Fitting a helical minibinder to a Paenibacillus methyltransferase

A protein surface that mixes arginines with small, uncharged residues sets a binder two chemical tasks. Long, flexible, positively charged side chains need partners that can compete with water, while the shallow patches between them need close packing. The site considered here, on the methylated-DNA–protein-cysteine methyltransferase of Paenibacillus, was such a surface. Every structure and binding effect described below came from computation, and none was measured.

Target sequence: MNAPEAPNRLYWCELSLEDRRMIIAATERGLCFVSLMAEPYEELLAWAGRRLPGVVPAEDPAVMAEYARQIAEYFAEERTAFTVPIDYIGTPFQQSVWKAVAAIPYGEVRSYADIAAAAGSPRAVRAVGAANGANPIPIVVPCHRVIGTNGTLTGYRGGMKLKEKLLTLEGFAGYKAVGHERFRF

Starting binder, 94 residues: SSSSSSSASSSERASFRRRMQEARRRLEAILRRARRLGMEEKIAEAIEDLGIDFIVLEEHFRYGYYDELEELLEAAEEMLDELEAELDAAEAAQ

Here is the predicted structure of the unmutated complex.
Amino acid sequence: MNAPEAPNRLYWCELSLEDRRMIIAATERGLCFVSLMAEPYEELLAWAGRRLPGVVPAEDPAVMAEYARQIAEYFAEERTAFTVPIDYIGTPFQQSVWKAVAAIPYGEVRSYADIAAAAGSPRAVRAVGAANGANPIPIVVPCHRVIGTNGTLTGYRGGMKLKEKLLTLEGFAGYKAVGHERFRF
Amino acid sequence: SSSSSSSASSSERASFRRRMQEARRRLEAILRRARRLGMEEKIAEAIEDLGIDFIVLEEHFRYGYYDELEELLEAAEEMLDELEAELDAAEAAQ
Repeated sequence: MNAPEAPNRLYWCELSLEDRRMIIAATERGLCFVSLMAEPYEELLAWAGRRLPGVVPAEDPAVMAEYARQIAEYFAEERTAFTVPIDYIGTPFQQSVWKAVAAIPYGEVRSYADIAAAAGSPRAVRAVGAANGANPIPIVVPCHRVIGTNGTLTGYRGGMKLKEKLLTLEGFAGYKAVGHERFRF
Repeated sequence: SSSSSSSASSSERASFRRRMQEARRRLEAILRRARRLGMEEKIAEAIEDLGIDFIVLEEHFRYGYYDELEELLEAAEEMLDELEAELDAAEAAQ
């Protein structure tokens, strides 16, 4: 049996949320990209150039409408789980990590070691951290729900303030801020 | 693919290949030193972790995901540095 066909199309649309402009993108198989950076279209082009060489993004809000709706509902606190299809574009290891991350329920967190075990590579904690940081579909694949072993917030591609904001939105307050007092628990 | 004289991406790929090959040679040397020093069990977990890291590195290299590969390779090189330092300390103590 041959490997699945590479996607032919990359659709995208812009999302305006109260304080953020975002770009989201999908192939014919599902959502594959959510922007986090200040220049969303440049972010999309750089990602697509590396991961889908030769595929030109086509703006199509109609195709993207359900994806955009669910993300807007999440930020409006009207949705706690996503049901849109996801197209995991990455190495087999990256996909195993992102699928494990996708299983973290709203309002919960996991350590990098938890994710390594769930992904079938319990010793690969360092590589899991890198894969979590390389997640092209933040928010929907909830990399912000992965925290350090001691409950500390660790790096997030969209910045630590965004990670903290997303966790707060979800009602999670058990992370450790900078400070040793909480570390002992 | 282009020769190393004609492309930046060909040069980048060759550079990563050389660093990954060197990392493997360093690991083999660490294993030989650990046997000589009776330290195989002491470093066994680190060796196992590095073996898994190399599998992931190879995968990223095959896919051409060089930005993530750089991060992973730097981490592996740091771990090799630490093991070499541990072996150096053990040799100095003998």

The binder faced the target with its second and third helices and the loop between them. Its acidic E48, D49, D53, D67 and E68 formed salt bridges with the target's R123, R126, R50 and R51. Its E59, H60, Y63 and Y65 gathered around the target stretch from G90 to Q94, while its I52, V56 and L72 lay against a patch of target alanines. A script chose the substitutions, all in the binder, and each variant was built on and compared with the current lead.

The first variant, I52V, outperformed the starting design in silico. Valine, one carbon smaller than isoleucine, still packed against target A124 from helix 2. Elsewhere, binder M79 gained contact with target R126, and binder D67 lost its salt bridges to target R50 and R51. The smaller side chain may have let the helices settle more comfortably, although the contacts did not establish a cause. This variant became the current lead.

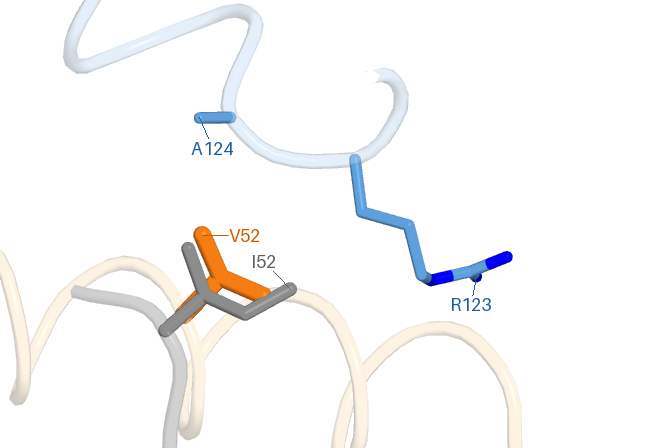
I52V beside target R123 and A124, with the old side chain in gray, the new one in orange and target residues in blue. Each close-up shows one of several predicted models, with close polar atoms joined by dashes; the text follows the consensus of the predictions, so the two can differ.

With Y63A, Y65F and A76Q together, predicted affinity fell steeply, and the binder could not be placed reliably. Binder Y63, on helix 2, had covered target T91 and P92, and Y65, in the loop, had rested on target R51, G90, T91 and Q94. The substitutions stripped a ring from the first and a hydroxyl from the second, while enlarging a helix 3 alanine that had no stable target contact. Lost aromatic packing was a plausible cause, but the three effects could not be separated.

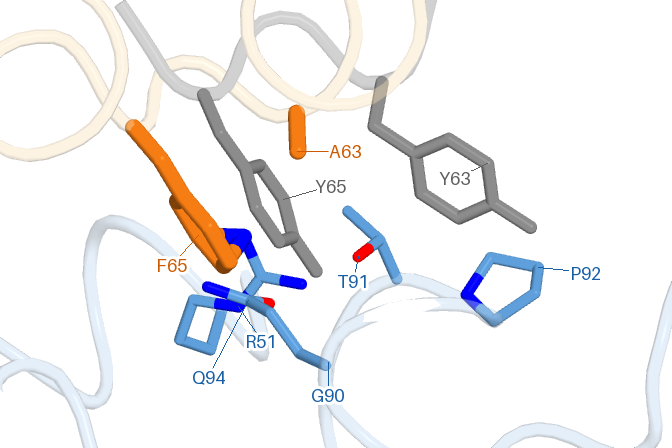
Y65F and Y63A with target R51, G90, T91, P92 and Q94.

The helix 3 combination D67M, L72E and A75R was strongly disfavored by the calculation and yielded no dependable binding mode. Binder D67 had only grazed target R50, A75 had lacked a consistent partner, and L72 had packed on target A127 and A130. A carboxylate against those alanines would be poorly solvated, and a new arginine might be repelled by target R126. Either could have contributed.

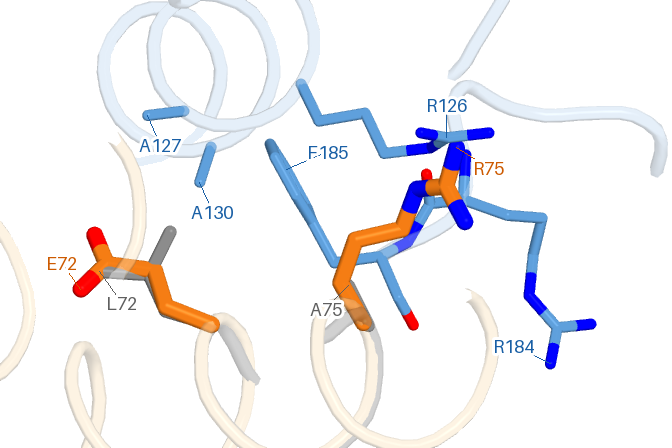
A75R and L72E, overlaid on the earlier design's pose, with target R126, A127, A130, R184 and F185.

S2N left predicted affinity essentially unchanged. Neither serine nor asparagine at this position near the binder's N-terminus held a lasting contact with the target, and the current lead stayed in place.

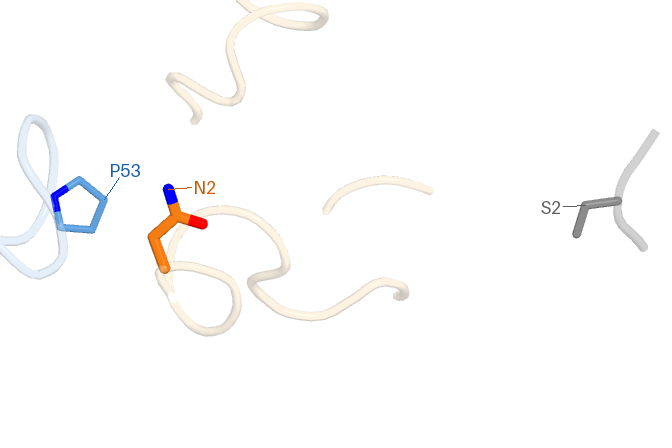
S2N near target P53, with the old binder overlaid on the new pose.

E82D was level with the current lead by the score and was not adopted. The helix 3 glutamate had just brushed target R126, and the shorter aspartate had no regular partner, so little was given up. Binder D67 recovered its salt bridge to target R50 without apparent benefit.

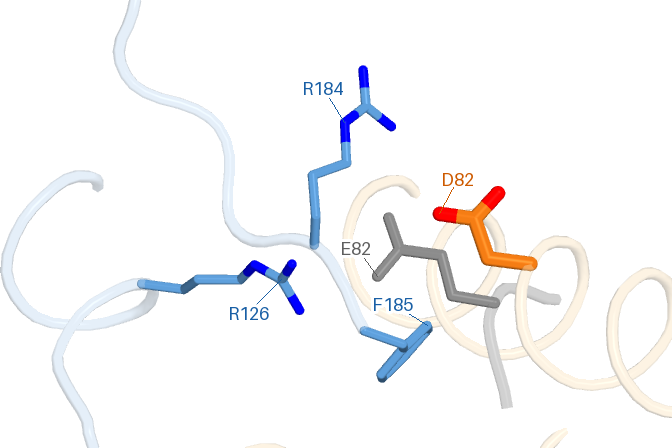
E82D with target R126, R184 and F185.

Y63R made a far poorer predicted binder, one with no trustworthy pose. As a lone substitution, it tied the loss to position 63. The tyrosine had lain on target T91 and P92, and aromatic faces pack well against proline rings. Arginine probably failed to replace that fit, and it also brought positive charge to an arginine-rich site. Loss of the ring could likewise account for the earlier variant containing Y63A.

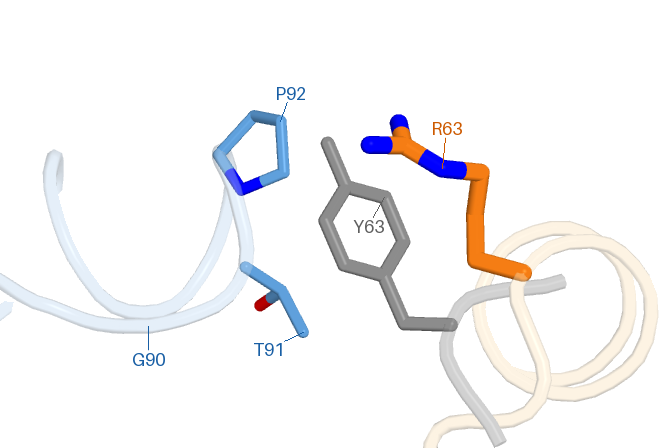
Y63R with target G90, T91 and P92.

L72W underperformed in silico. Tryptophan packed on target A127 and A130 just as leucine had, but the surrounding contacts shifted. Binder D49 lost its salt bridge to target R123, V56 left target A127, and Y65 left target Q94. New salt bridges from binder D53 to target R126 and from D67 to target R50, along with contact between binder Y63 and target P4, did not compensate. The bulky indole seemed to have nudged the binder out of its fit on this shallow patch.

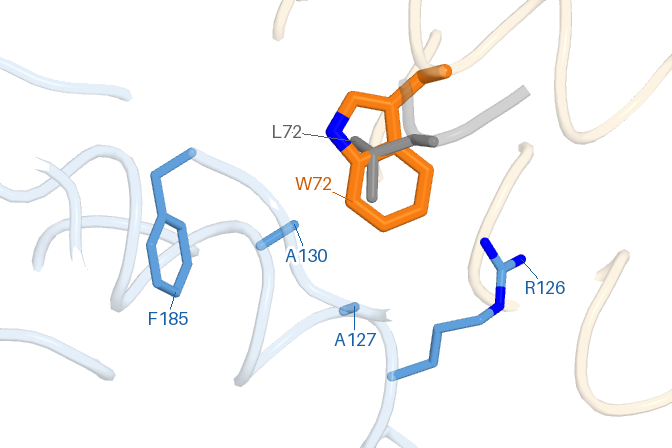
L72W with target R126, A127, A130 and F185.

Predicted affinity also fell with D49W, D53W, E59L and E74R, and the binder adopted a different pose. On helix 2, D49 had paired with target R123, D53 had made only glancing contacts, and E59 had hydrogen-bonded to target T91 and the backbone of F93. Now binder W49 lay on target A130, G133 and A134, W53 on target G155 and R157, and L59 on target M37 and E42. Position 74 remained without a stable contact. Trading directional polar groups for hydrophobic ones may have removed what held the original orientation.

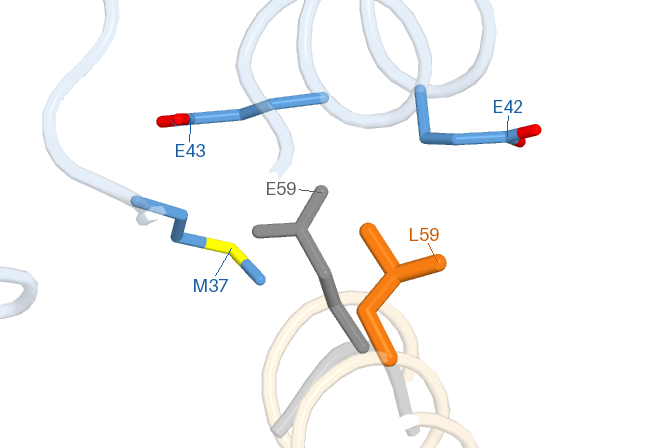
E59L with target M37, E42 and E43, the old binder overlaid on the new pose.

E59Q alone was inferior by the score. Glutamine kept the hydrogen bond to the target's F93 backbone and the packing on P92, but lost both the hydrogen bond and the packing with T91. Binder Y65 also slipped off target Q94, while D67 regained target R50. The two side chains are almost identical in shape, which suggested that the carboxylate mattered, since both its oxygens can accept hydrogen bonds and glutamine has only one such oxygen.

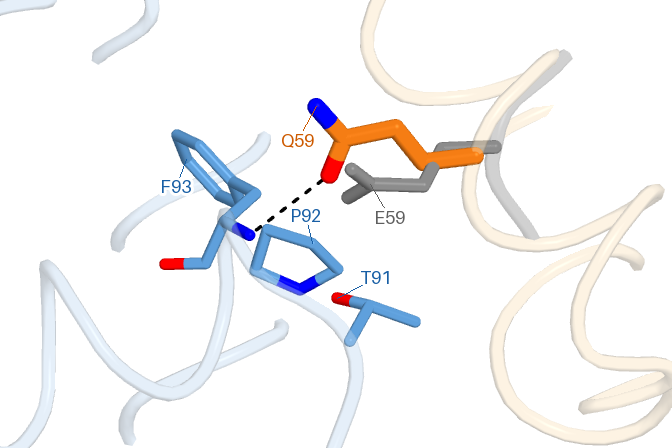
E59Q with target T91, P92 and F93.

Predicted affinity rose sharply with D49S, E68D and E82F. Binder position 49 exchanged its salt bridge with target R123 for a serine hydrogen bond to target R126. On helix 3, D68 preserved the glutamate's salt bridge to target R51 and hydrogen bond to Q94 but no longer packed on A134, and F82 only skimmed target R184. Binder D53 now paired with target R126, and D67 with both R50 and R51, although Y65 lost target Q94. Shorter side chains at 49 and 68 may have let neighboring acids engage the arginines better, but no single substitution could be credited. All three passed into the current lead.

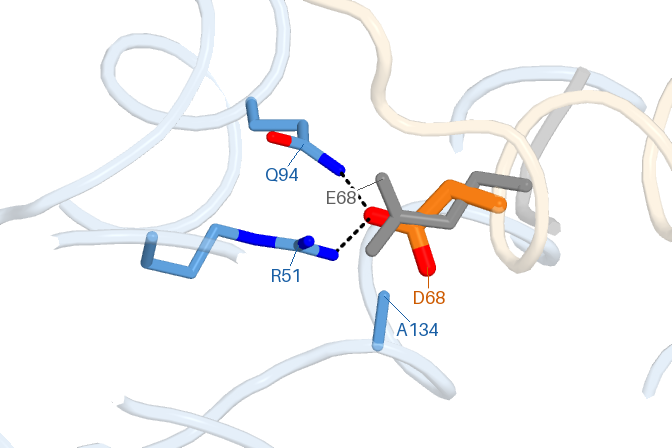
E68D with target R51, Q94 and A134.

S11A, I43F and A75E together underperformed by a wide margin in silico. Binder positions 11 and 43, on helices 1 and 2, had no persistent target contact before or after, and E75 packed on target R126 as the alanine had. No salt bridge accompanied the added acid. The contacts did not explain a loss this large.

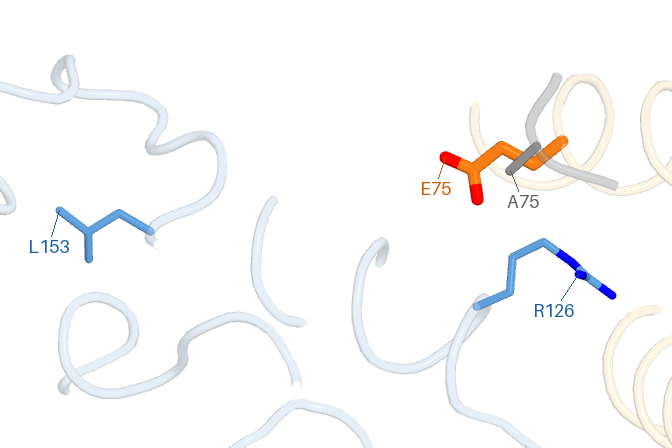
A75E with target R126 and L153.

I43F, A46P, H60Y and M79F gave a better predicted binder. F43 again had no stable target contact, whereas P46, on helix 2, newly packed against target F185. Y60 took over the histidine's packing on target T91 and Q94, and F79 the methionine's on target R126. Binder L83 also reached target F185, and Y65 returned to target Q94. Broader aromatic surfaces and the added packing around F185 plausibly helped, though their shares were unknown. All four were carried forward. The presence of I43F here suggested that it had not, by itself, caused the preceding loss.

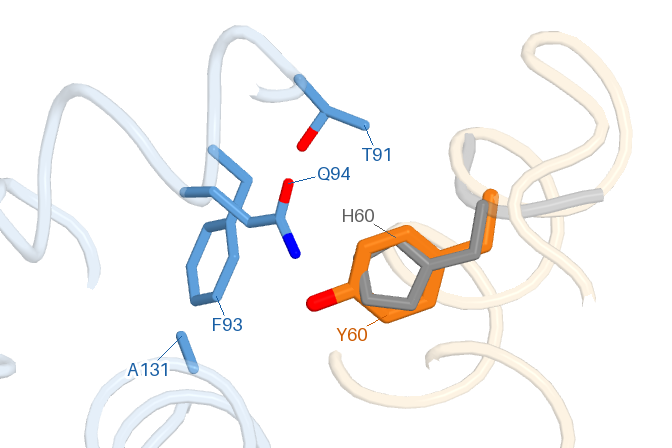
H60Y with target T91, F93, Q94 and A131.

The calculation heavily disfavored E59L, Y65L, A75S and F79P, finding no reliable arrangement of the complex. Leucine could not make the hydrogen bonds of binder E59, and the ring of Y65 was gone from the target surface between R51 and Q94. Binder A75 and F79, both of which had packed on target R126, were replaced as well. Proline lacks a backbone NH and may also have distorted helix 3 at position 79.

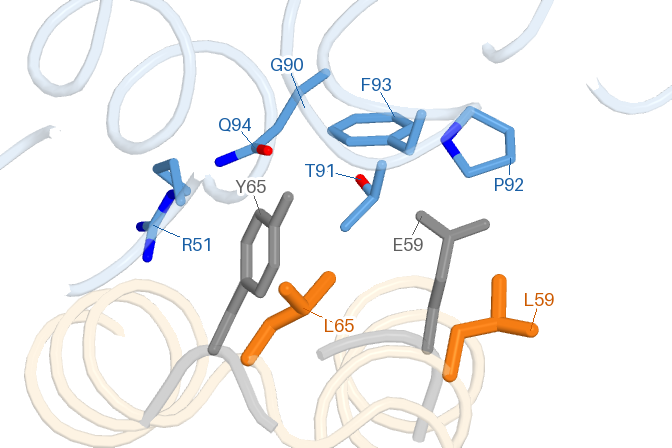
Y65L and E59L, overlaid on the earlier design's pose, with target R51 and G90 through Q94.

A variant carrying E45R, E59Q, Y65V and F82M was far inferior by the score and likewise could not be positioned with confidence. Binder E45 had formed a salt bridge with target R123, so arginine there would turn attraction into repulsion. The rings of binder Y65 and F82, the latter by now resting on target F185, were also removed. E59Q had already been unfavorable alone in an earlier lead, and the other changes probably compounded it.

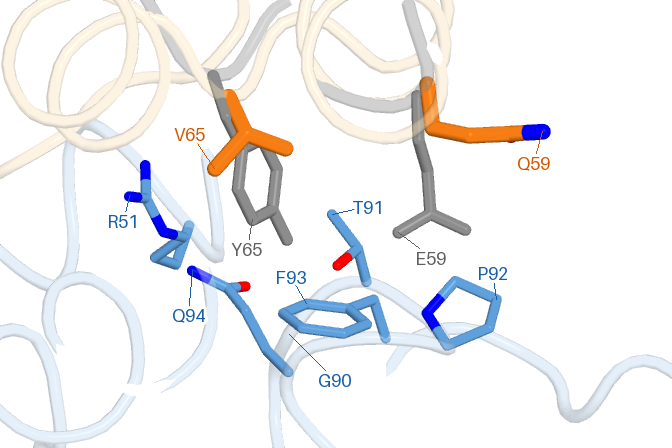
Y65V and E59Q, overlaid on the earlier design's pose, with target R51 and G90 through Q94.

R36E, F61W and A76V made no clear difference in silico and were not kept. Binder positions 36 and 61 had no sustained target contact in either form, and valine at 76 touched target R126 as lightly as alanine had. The hydrogen bond from binder S49 to target R126 disappeared, hinting that it was not essential.

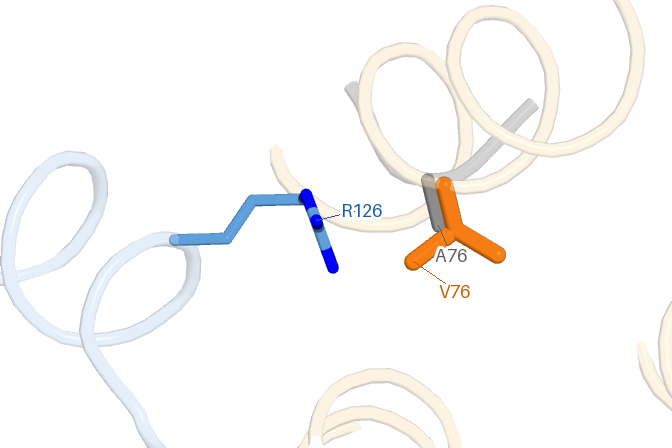
A76V with target R126.

S5G was neither favored nor disfavored by the calculation. Serine and glycine at this helix 1 position both lay away from the target, and the current lead was retained.

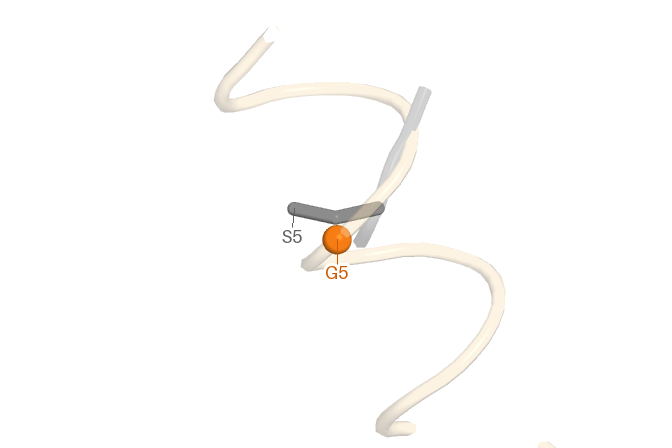
S5G, with no target residue close enough to be drawn.

The best design overall therefore carried I43F, A46P, D49S, I52V, H60Y, E68D, M79F and E82F. It was a far better predicted binder than the starting design, and its interface was modelled with confidence.

Final binder: SSSSSSSASSSERASFRRRMQEARRRLEAILRRARRLGMEEKFAEPIESLGVDFIVLEEYFRYGYYDDLEELLEAAEEFLDFLEAELDAAEAAQ

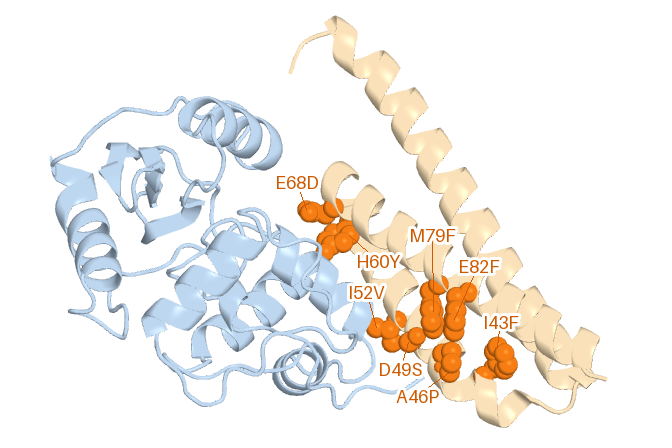
The final complex, with the target in pale blue, the binder in pale orange and side chains that differ from the start as orange spheres.

The predictions favored a binder that covered the target's G90 to Q94 stretch with a carboxylate and aromatic rings. Single substitutions supported glutamate at binder position 59 and tyrosine at 63, while the case for tyrosines at 60 and 65 rested on grouped changes. Over the target alanines, modest aliphatic side chains suited best, with V52 and L72 preferred to larger ones and V56 packing alongside. Around this center, the best model paired binder E45 and E48 with target R123, D53 with target R126, and D67 and D68 with the target's R50 and R51 patch. Binder A75 and F79 packed on target R126, and P46, F82 and L83 on target F185. The calculations argued against neutralizing position 59, putting arginine in place of the ring at 63, or crowding position 72. Less certainly, because these changes came only in groups, they also discouraged replacing Y65 or A75, placing proline at 79, and setting positive charge opposite the target's arginines.